Nanobody variants against a putative Fis-like DNA-binding protein

Target, a putative Fis-like DNA-binding protein from Gammaproteobacteria: MESRAIAAQSDRSGSAQPSESESAGVGPIQACVRETLVDYFARLNGYECLDLYRMVLEEVELPLLQVVMAESGGNQSKAARMLGINRGTLRKKLRQYGLED

Starting nanobody: QVQLVESGGALVQPGGSLRLSCAASGFPVAVRVMRWYRQAPGKEREWVAGISALSGTTSYEDSVEGRFTISRDDARNTVYLQMNSLKPEDTAVYYCAAGSGFSFSREPKYWGQGTQVTVSS

A model of the two together, with the target as the first chain:
């Protein structure tokens, strides 16, 4: 199974002629999402755009949960505190993504 | 309705070549991760090759790298698997699969019916 879902897309933020005004204050996660969605809409080729919110959210949530759970040593209470969500919410998300023990 | 239809499976001799096609409908192939899997008799289904959404970055299972090529024709909305230097071990039903979104890390959401490839002398 291919597991390269985490798109650390810093390699896509570069351009041949960066604009001074376009580099100010934009972090790598925001830039990655924007660039990906621009390309997505350019290739939609007349098909309906469905479920985009969930598609994008899952791309971010999955690696977020994976990294934080690894950092917390699997401790859901610690992970929930790091994420700023209650433990019940975390458990539900872990089940959704197949990350529960 | 999302649908994936594989074609091109055949009986070929060892060392031969074969090109599989996966015609997609209901979505553009460029916006989802597309994959080929195979299942030999008595074996579990295994991933063979994948092509990422948008950028089209390809990846391969070790045993087929250098022999198989996955490609995508956005205009025909079709994914291909070019198989060269075929071996008897490549005998399997080959399945085209599409992800639920951009991610390789999720189980495929849609599957085709499969096409039989047999490599035998």

The site is mostly helical. Binder P28, A30 and V31 in CDR1 cover target Y40, R43, L44 and the loop residue Y47. Binder L54 in CDR2 rests on target T36, D39 and Y40, while framework D74 forms a salt bridge with target R43. In CDR3, F102 meets target T36, Y40, M55 and E59.

All structures and outcomes here come from computation, and none has been measured. Numbering runs sequentially along each chain rather than by an antibody scheme. Each round edits the working design, the best nanobody so far.

Round 1. F27→L in CDR1 scores below the starting design. Binder F27 only grazes target Y47, yet with leucine the model cannot place the nanobody reliably. So small a contact hardly explains this; the ring may instead support the shape of its own loop. F27 stays.

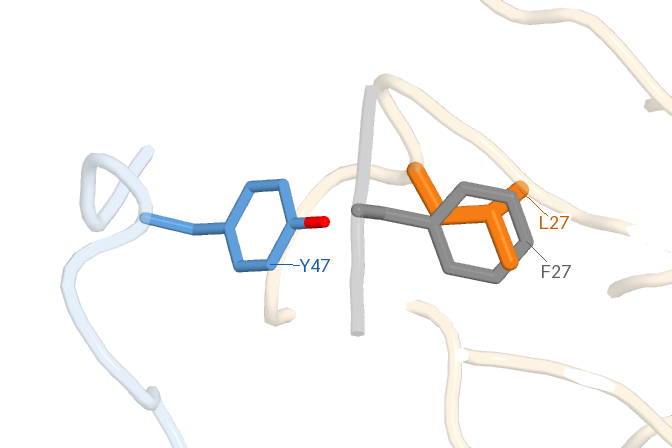
F27→L near target Y47, with the variant laid onto the earlier pose; close-ups show the old side chain in gray, the new in orange and target residues in blue. In every panel, a dashed line is a polar contact in that particular model; the text counts only contacts that most of the models share.

Round 2. S103→N and S105→H in CDR3 leave the modelled interface about level. The pose shifts, but asparagine retains the backbone hydrogen bond to target E59. Histidine finds no lasting partner where serine brushed target L62. With no contact gained, neither edit is kept.

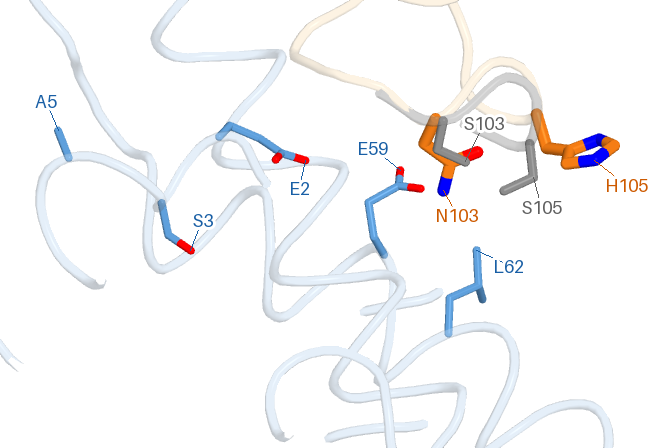
S103→N and S105→H with target E59, L62 and residues near the target's N-terminus.

Round 3. With L54→Y in CDR2, the modelled interface deteriorates sharply. Leucine sits against target T36, D39 and Y40 and makes a backbone hydrogen bond to target R43. The tyrosine variant has no dependable placement, perhaps because a long, rigid ring cannot fit so close to the helix. Leucine remains.

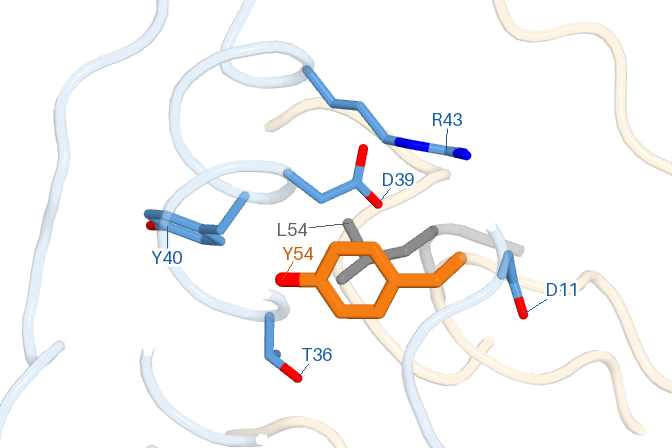
L54→Y with target T36, D39, Y40 and R43.

Round 4. For G101→I in CDR3, the predicted effect is negative. Glycine skims target M55, whereas isoleucine contacts both M55 and Y40. However, the nanobody moves and binder L54 loses target Y40, suggesting that the added bulk displaces more useful packing. The edit is dropped.

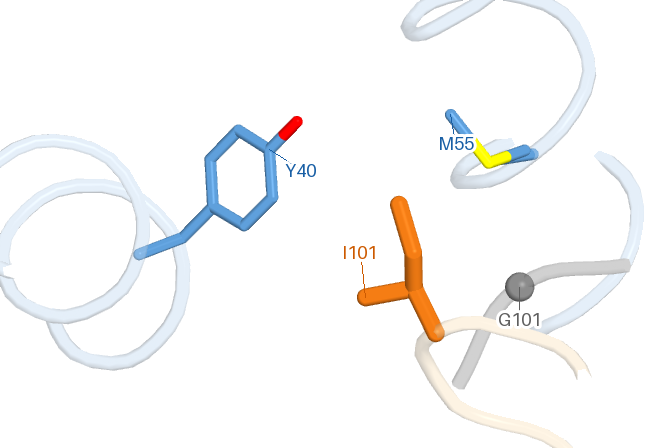
G101→I beside target Y40 and M55.

Round 5. G26→A and V31→W in CDR1 together score far below the working design. Binder G26 lies at the edge of target Y47, and binder V31 nestles against target Y40 and R43. The variant's placement is uncertain. Tryptophan may overfill the valine's space, but the alanine could also be responsible. Both are discarded.

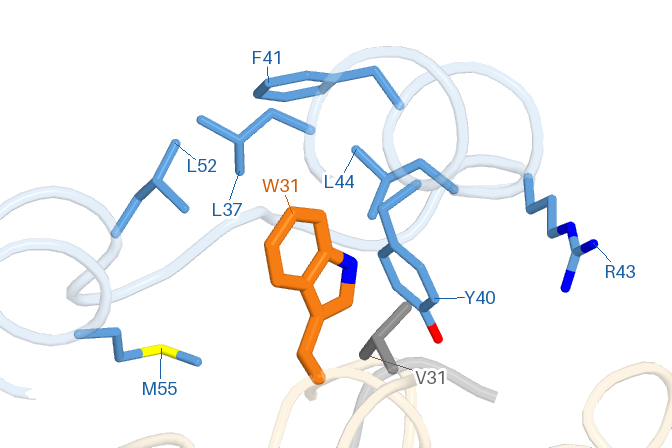
V31→W among target residues including Y40, F41, R43 and L44.

Round 6. The predicted effect of F104→Y in CDR3 is neutral. Phenylalanine has no consistent target contact, and tyrosine only just reaches target L62. The extra hydroxyl seems to have little to do at this peripheral position, and the working design is unchanged.

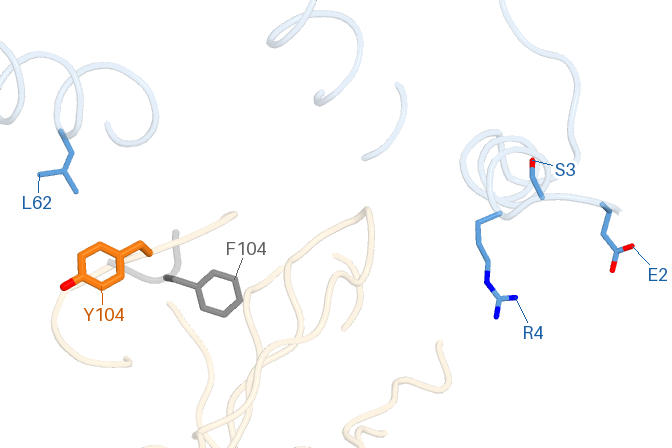
F104→Y with target E2, S3, R4 and L62.

Round 7. With S105→I in CDR3, the modelled interface improves. Serine scarcely reaches target L62, but isoleucine lies against target E58, E59, L62 and Y97. Its branched hydrocarbon probably suits the leucine, the aromatic ring and the carbon stems of the glutamates, a patch that histidine did not engage in round 2. Binder R106 also comes near the like-charged target R54. The edit enters the working design.

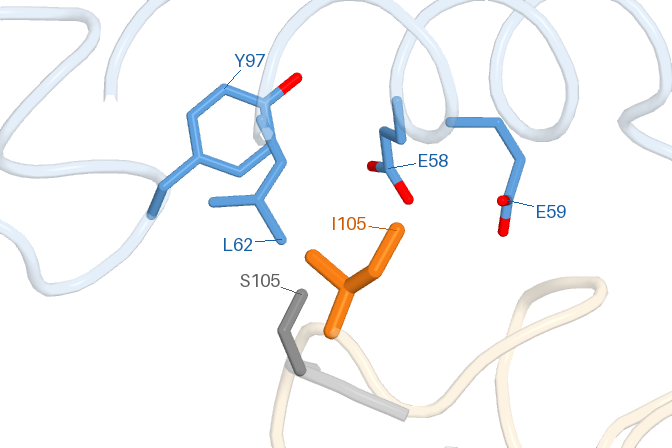
S105→I with target E58, E59, L62 and Y97, the old binder laid onto the new pose.

Round 8. P28→F in CDR1 scores below the working design. Phenylalanine keeps proline's contacts with target L44 and Y47 and adds target R43 and N45, while binder L54 loses target D39. The wider footprint may not repay that loss, or the loss of proline's rigidity. Proline is retained.

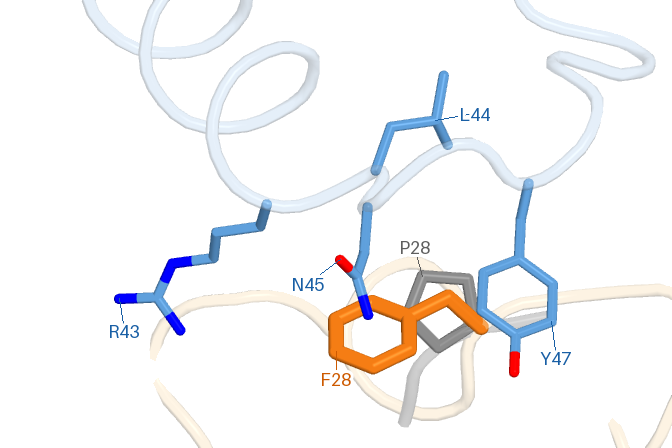
P28→F beside target R43, L44, N45 and Y47.

Round 9. For S52→T in CDR2 with K109→Q in CDR3, the predicted effect is positive. Binder position 52 has no stable target contact before or after, and glutamine gives up lysine's salt bridge with target D51. Elsewhere, binder R106 settles against target R54 and E58, and binder S103 loses its backbone hydrogen bond to target E59. These contacts do not clearly explain the gain, and neither edit can be credited alone. Both are carried forward.

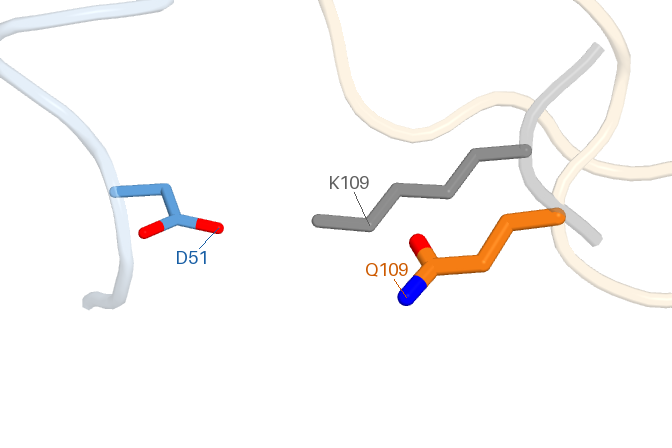
K109→Q with target D51.

Round 10. V31→M in CDR1 and R106→Y in CDR3 make the modelled interface deteriorate severely. In the working design, valine touches target Y40, R43 and L44, and arginine forms a salt bridge with target E58. The variant yields no trustworthy pose. Crowding by the longer methionine and loss of the positive charge are both plausible causes. Neither edit is adopted.

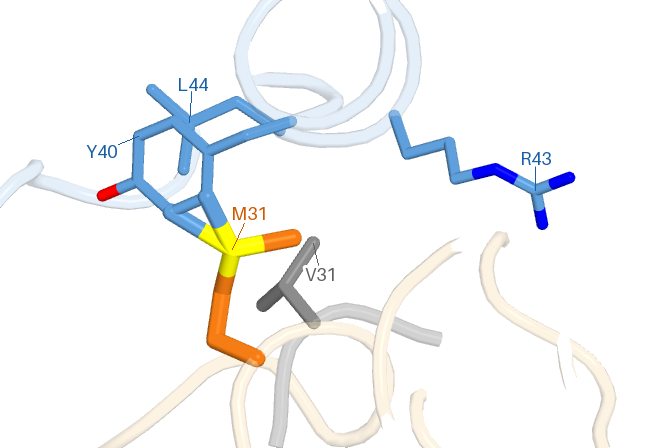
V31→M with target Y40, R43 and L44.

Round 11. S100→F and R106→Y, both in CDR3, score below the working design. Phenylalanine trades serine's backbone hydrogen bond to target R54 for packing against target D51, R54 and M55. Tyrosine still contacts target E58, with a hydrogen bond in place of the salt bridge, and binder I105 loses target Y97. Two added rings may be a poor match for this charged patch. The pair is set aside.

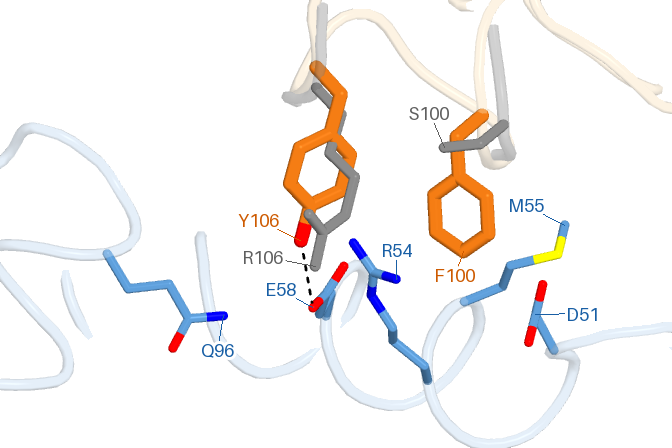
S100→F and R106→Y with target D51, R54, M55 and E58.

Round 12. A30→S in CDR1 with T52→S in CDR2 has a negative predicted effect. Binder S30 adds a hydrogen bond to the existing contact with target R43, and binder position 52 still has no regular partner. Binder L54 exchanges target D39 for T36; at target E59, binder S103 regains its backbone bond while I105 loses contact. These mixed changes identify no single cause. The binder keeps A30 and T52.

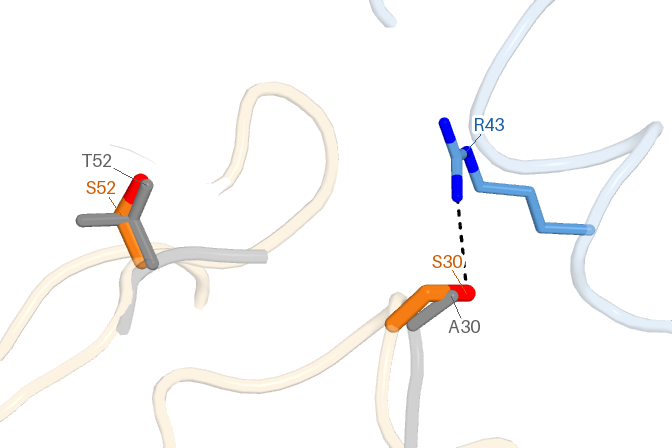
A30→S and T52→S with target R43.

Round 13. With P28→K in CDR1 and I105→G in CDR3, the variant scores far below the working design. Lysine holds target Y47 but loses proline's contact with target L44. Glycine gives up isoleucine's packing against target E58, E59, L62 and Y97. Removing nonpolar contact from two patches probably explains the drop, in unknown shares. Both edits are rejected.

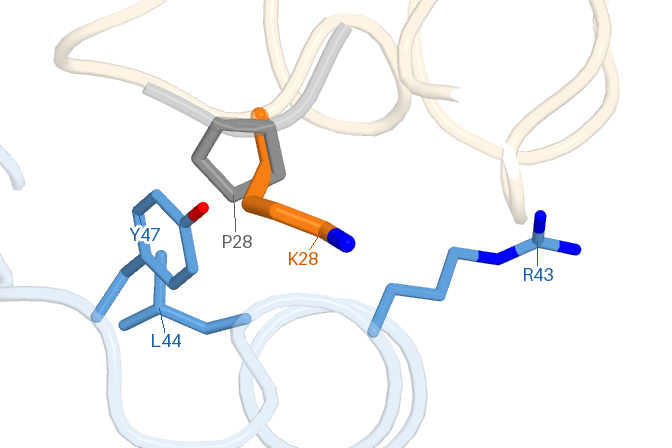
P28→K with target R43, L44 and Y47, the old binder laid onto the new pose.

Round 14. S100→G and F102→W in CDR3 score above the working design. Phenylalanine contacts target Y40, M55 and E59; tryptophan keeps these and adds target T36, L37, L52 and V56. Glycine loses serine's backbone bond to target R54 and only brushes target M55. Binder R106 moves its packing from target R54 and E58 to M55 and gains a salt bridge with target D51. The larger indole plausibly fills a hydrophobic groove between helices, with glycine perhaps letting the loop adjust, but the edits are not tested separately. Both join the working design.

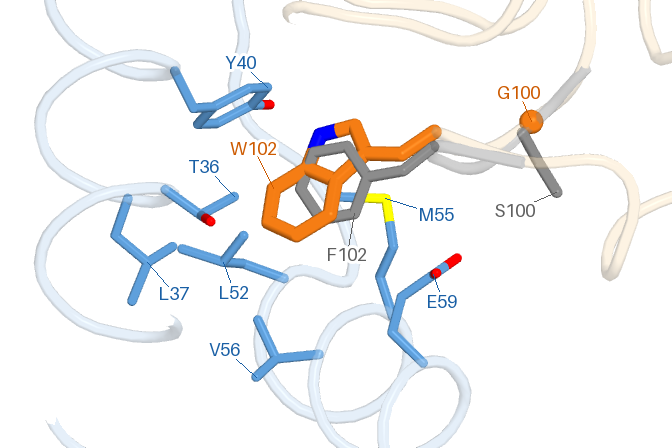
S100→G and F102→W with target T36, L37, Y40, L52, M55, V56 and E59.

Round 15. For S103→D in CDR3, the predicted effect is strongly negative. Serine hydrogen-bonds to target E59, whereas aspartate makes a backbone bond and puts a negative charge beside that glutamate. Repulsion may unsettle the loop: binder W102 loses target L37, and binder I105 loses target E58 and E59. Binder A30 gains contact with target R43, evidently too little to compensate. Serine stays.

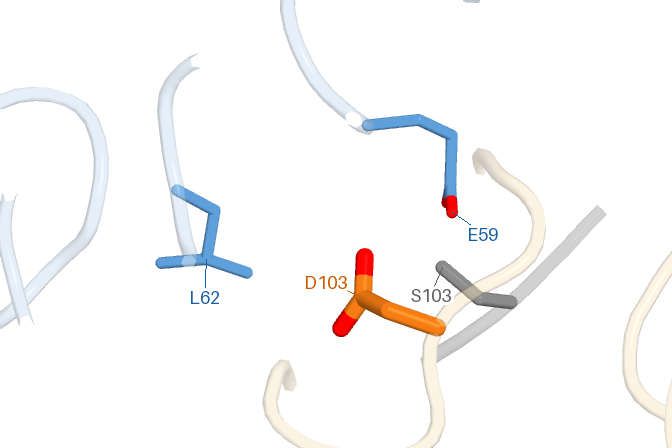
S103→D with target E59 and L62.

Round 16. S103→Y at the same position scores far below the working design. The ring leans on target E59 without serine's hydrogen bond. Binder R106 loses target M55, while binder A30 again gains target R43. Since asparagine was tolerated in round 2, albeit in an earlier design, the position seems to suit a compact, uncharged polar side chain. The edit is not kept.

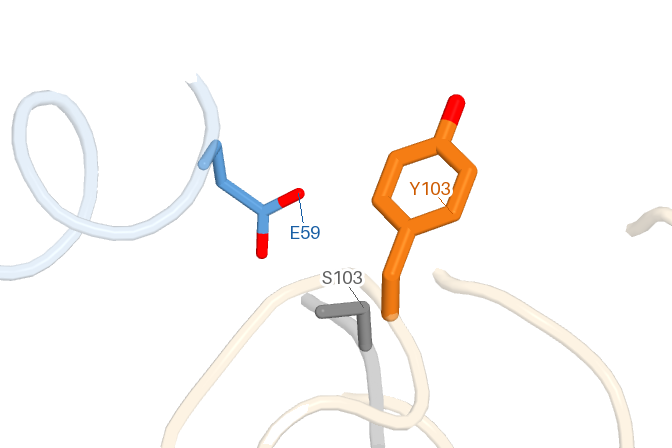
S103→Y beside target E59.

Round 17. After F27→S in CDR1 and W102→Y in CDR3, the modelled interface deteriorates greatly. Binder position 27 still grazes target Y47, but tyrosine leaves the tryptophan's groove for target E58 and L62, with a backbone bond to E58. In the shifted pose, binder A30 and A53 gain backbone bonds to target R43, and binder L54 reaches target M55. Meanwhile, binder P28, D74 and S103 lose their links to target L44, R43 and E59, respectively. Leaving the groove is probably costly, though round 1 suggests that removing F27 matters too. Neither edit is retained.

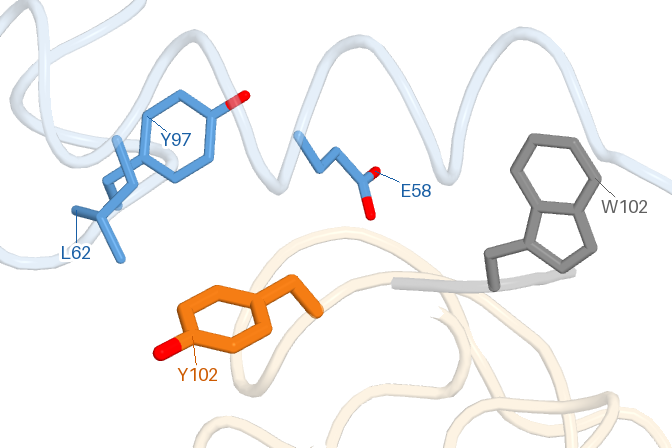
W102→Y with target E58, L62 and Y97, the old binder laid onto the new pose.

Round 18. G26→V in CDR1 has a large negative predicted effect. Both residues make only glancing contact with target Y47, yet the pose changes. The contacts offer no explanation; glycine may permit a backbone turn that branched valine resists. Glycine remains.

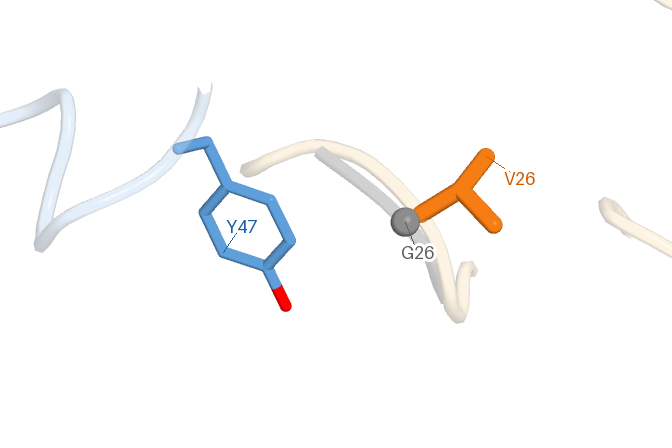
G26→V near target Y47, the old binder laid onto the new pose.

Round 19. P28→F in CDR1 combined with I105→G in CDR3 scores far below the working design. The edits replace the proline against target L44 and Y47 and remove the side chain covering target E58, E59 and L62. No reliable pose emerges, so new contacts cannot be read, but the result agrees with rounds 8 and 13. Both are dropped.

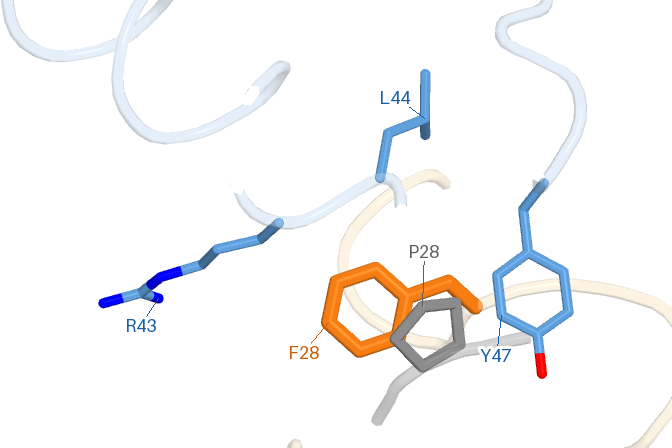
P28→F with target R43, L44 and Y47.

The best design overall comes from round 14 and carries S52→T, S100→G, F102→W, S105→I and K109→Q. It scores far above the start, and its interface is predicted with confidence.

Final nanobody: QVQLVESGGALVQPGGSLRLSCAASGFPVAVRVMRWYRQAPGKEREWVAGITALSGTTSYEDSVEGRFTISRDDARNTVYLQMNSLKPEDTAVYYCAAGGGWSFIREPQYWGQGTQVTVSS

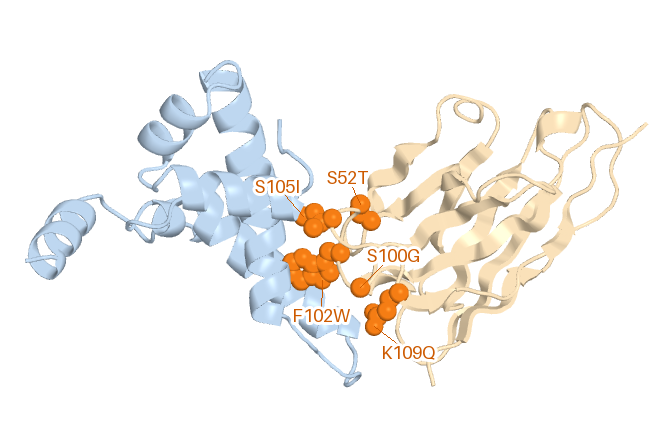
The whole final complex, with the target pale blue, the binder pale orange and side chains that differ from the start as orange spheres.

The predictions favor two hydrophobic anchors in CDR3: tryptophan at 102, in the groove lined by target L37, Y40, L52, M55 and V56, and isoleucine at 105, against target E58, E59 and L62. Beside them, a small, neutral hydrogen-bonding residue at binder 103 suits target E59, and binder R106 pairs with target D51 and E58. Binder T52, G100 and Q109 arrive in paired edits and make little direct contact, so their individual value is unresolved.

Across the rest of the site, the predictions favor modest nonpolar side chains: binder P28 on target L44 and Y47, and binder V31 and L54 around target Y40. Framework D74 supplies a negative charge for target R43. Binder G26 and F27 appear worth preserving despite their slight contact.

The predictions disfavor an acid or a large ring at binder 103, aromatic replacements at 28 and 54, and branched bulk at 26 and 101. Enlarging binder V31, stripping I105 and replacing R106 with tyrosine also look unfavorable, on evidence from paired edits only. Added size appears to help where it fills an available hydrophobic patch while the rest of the nanobody stays seated.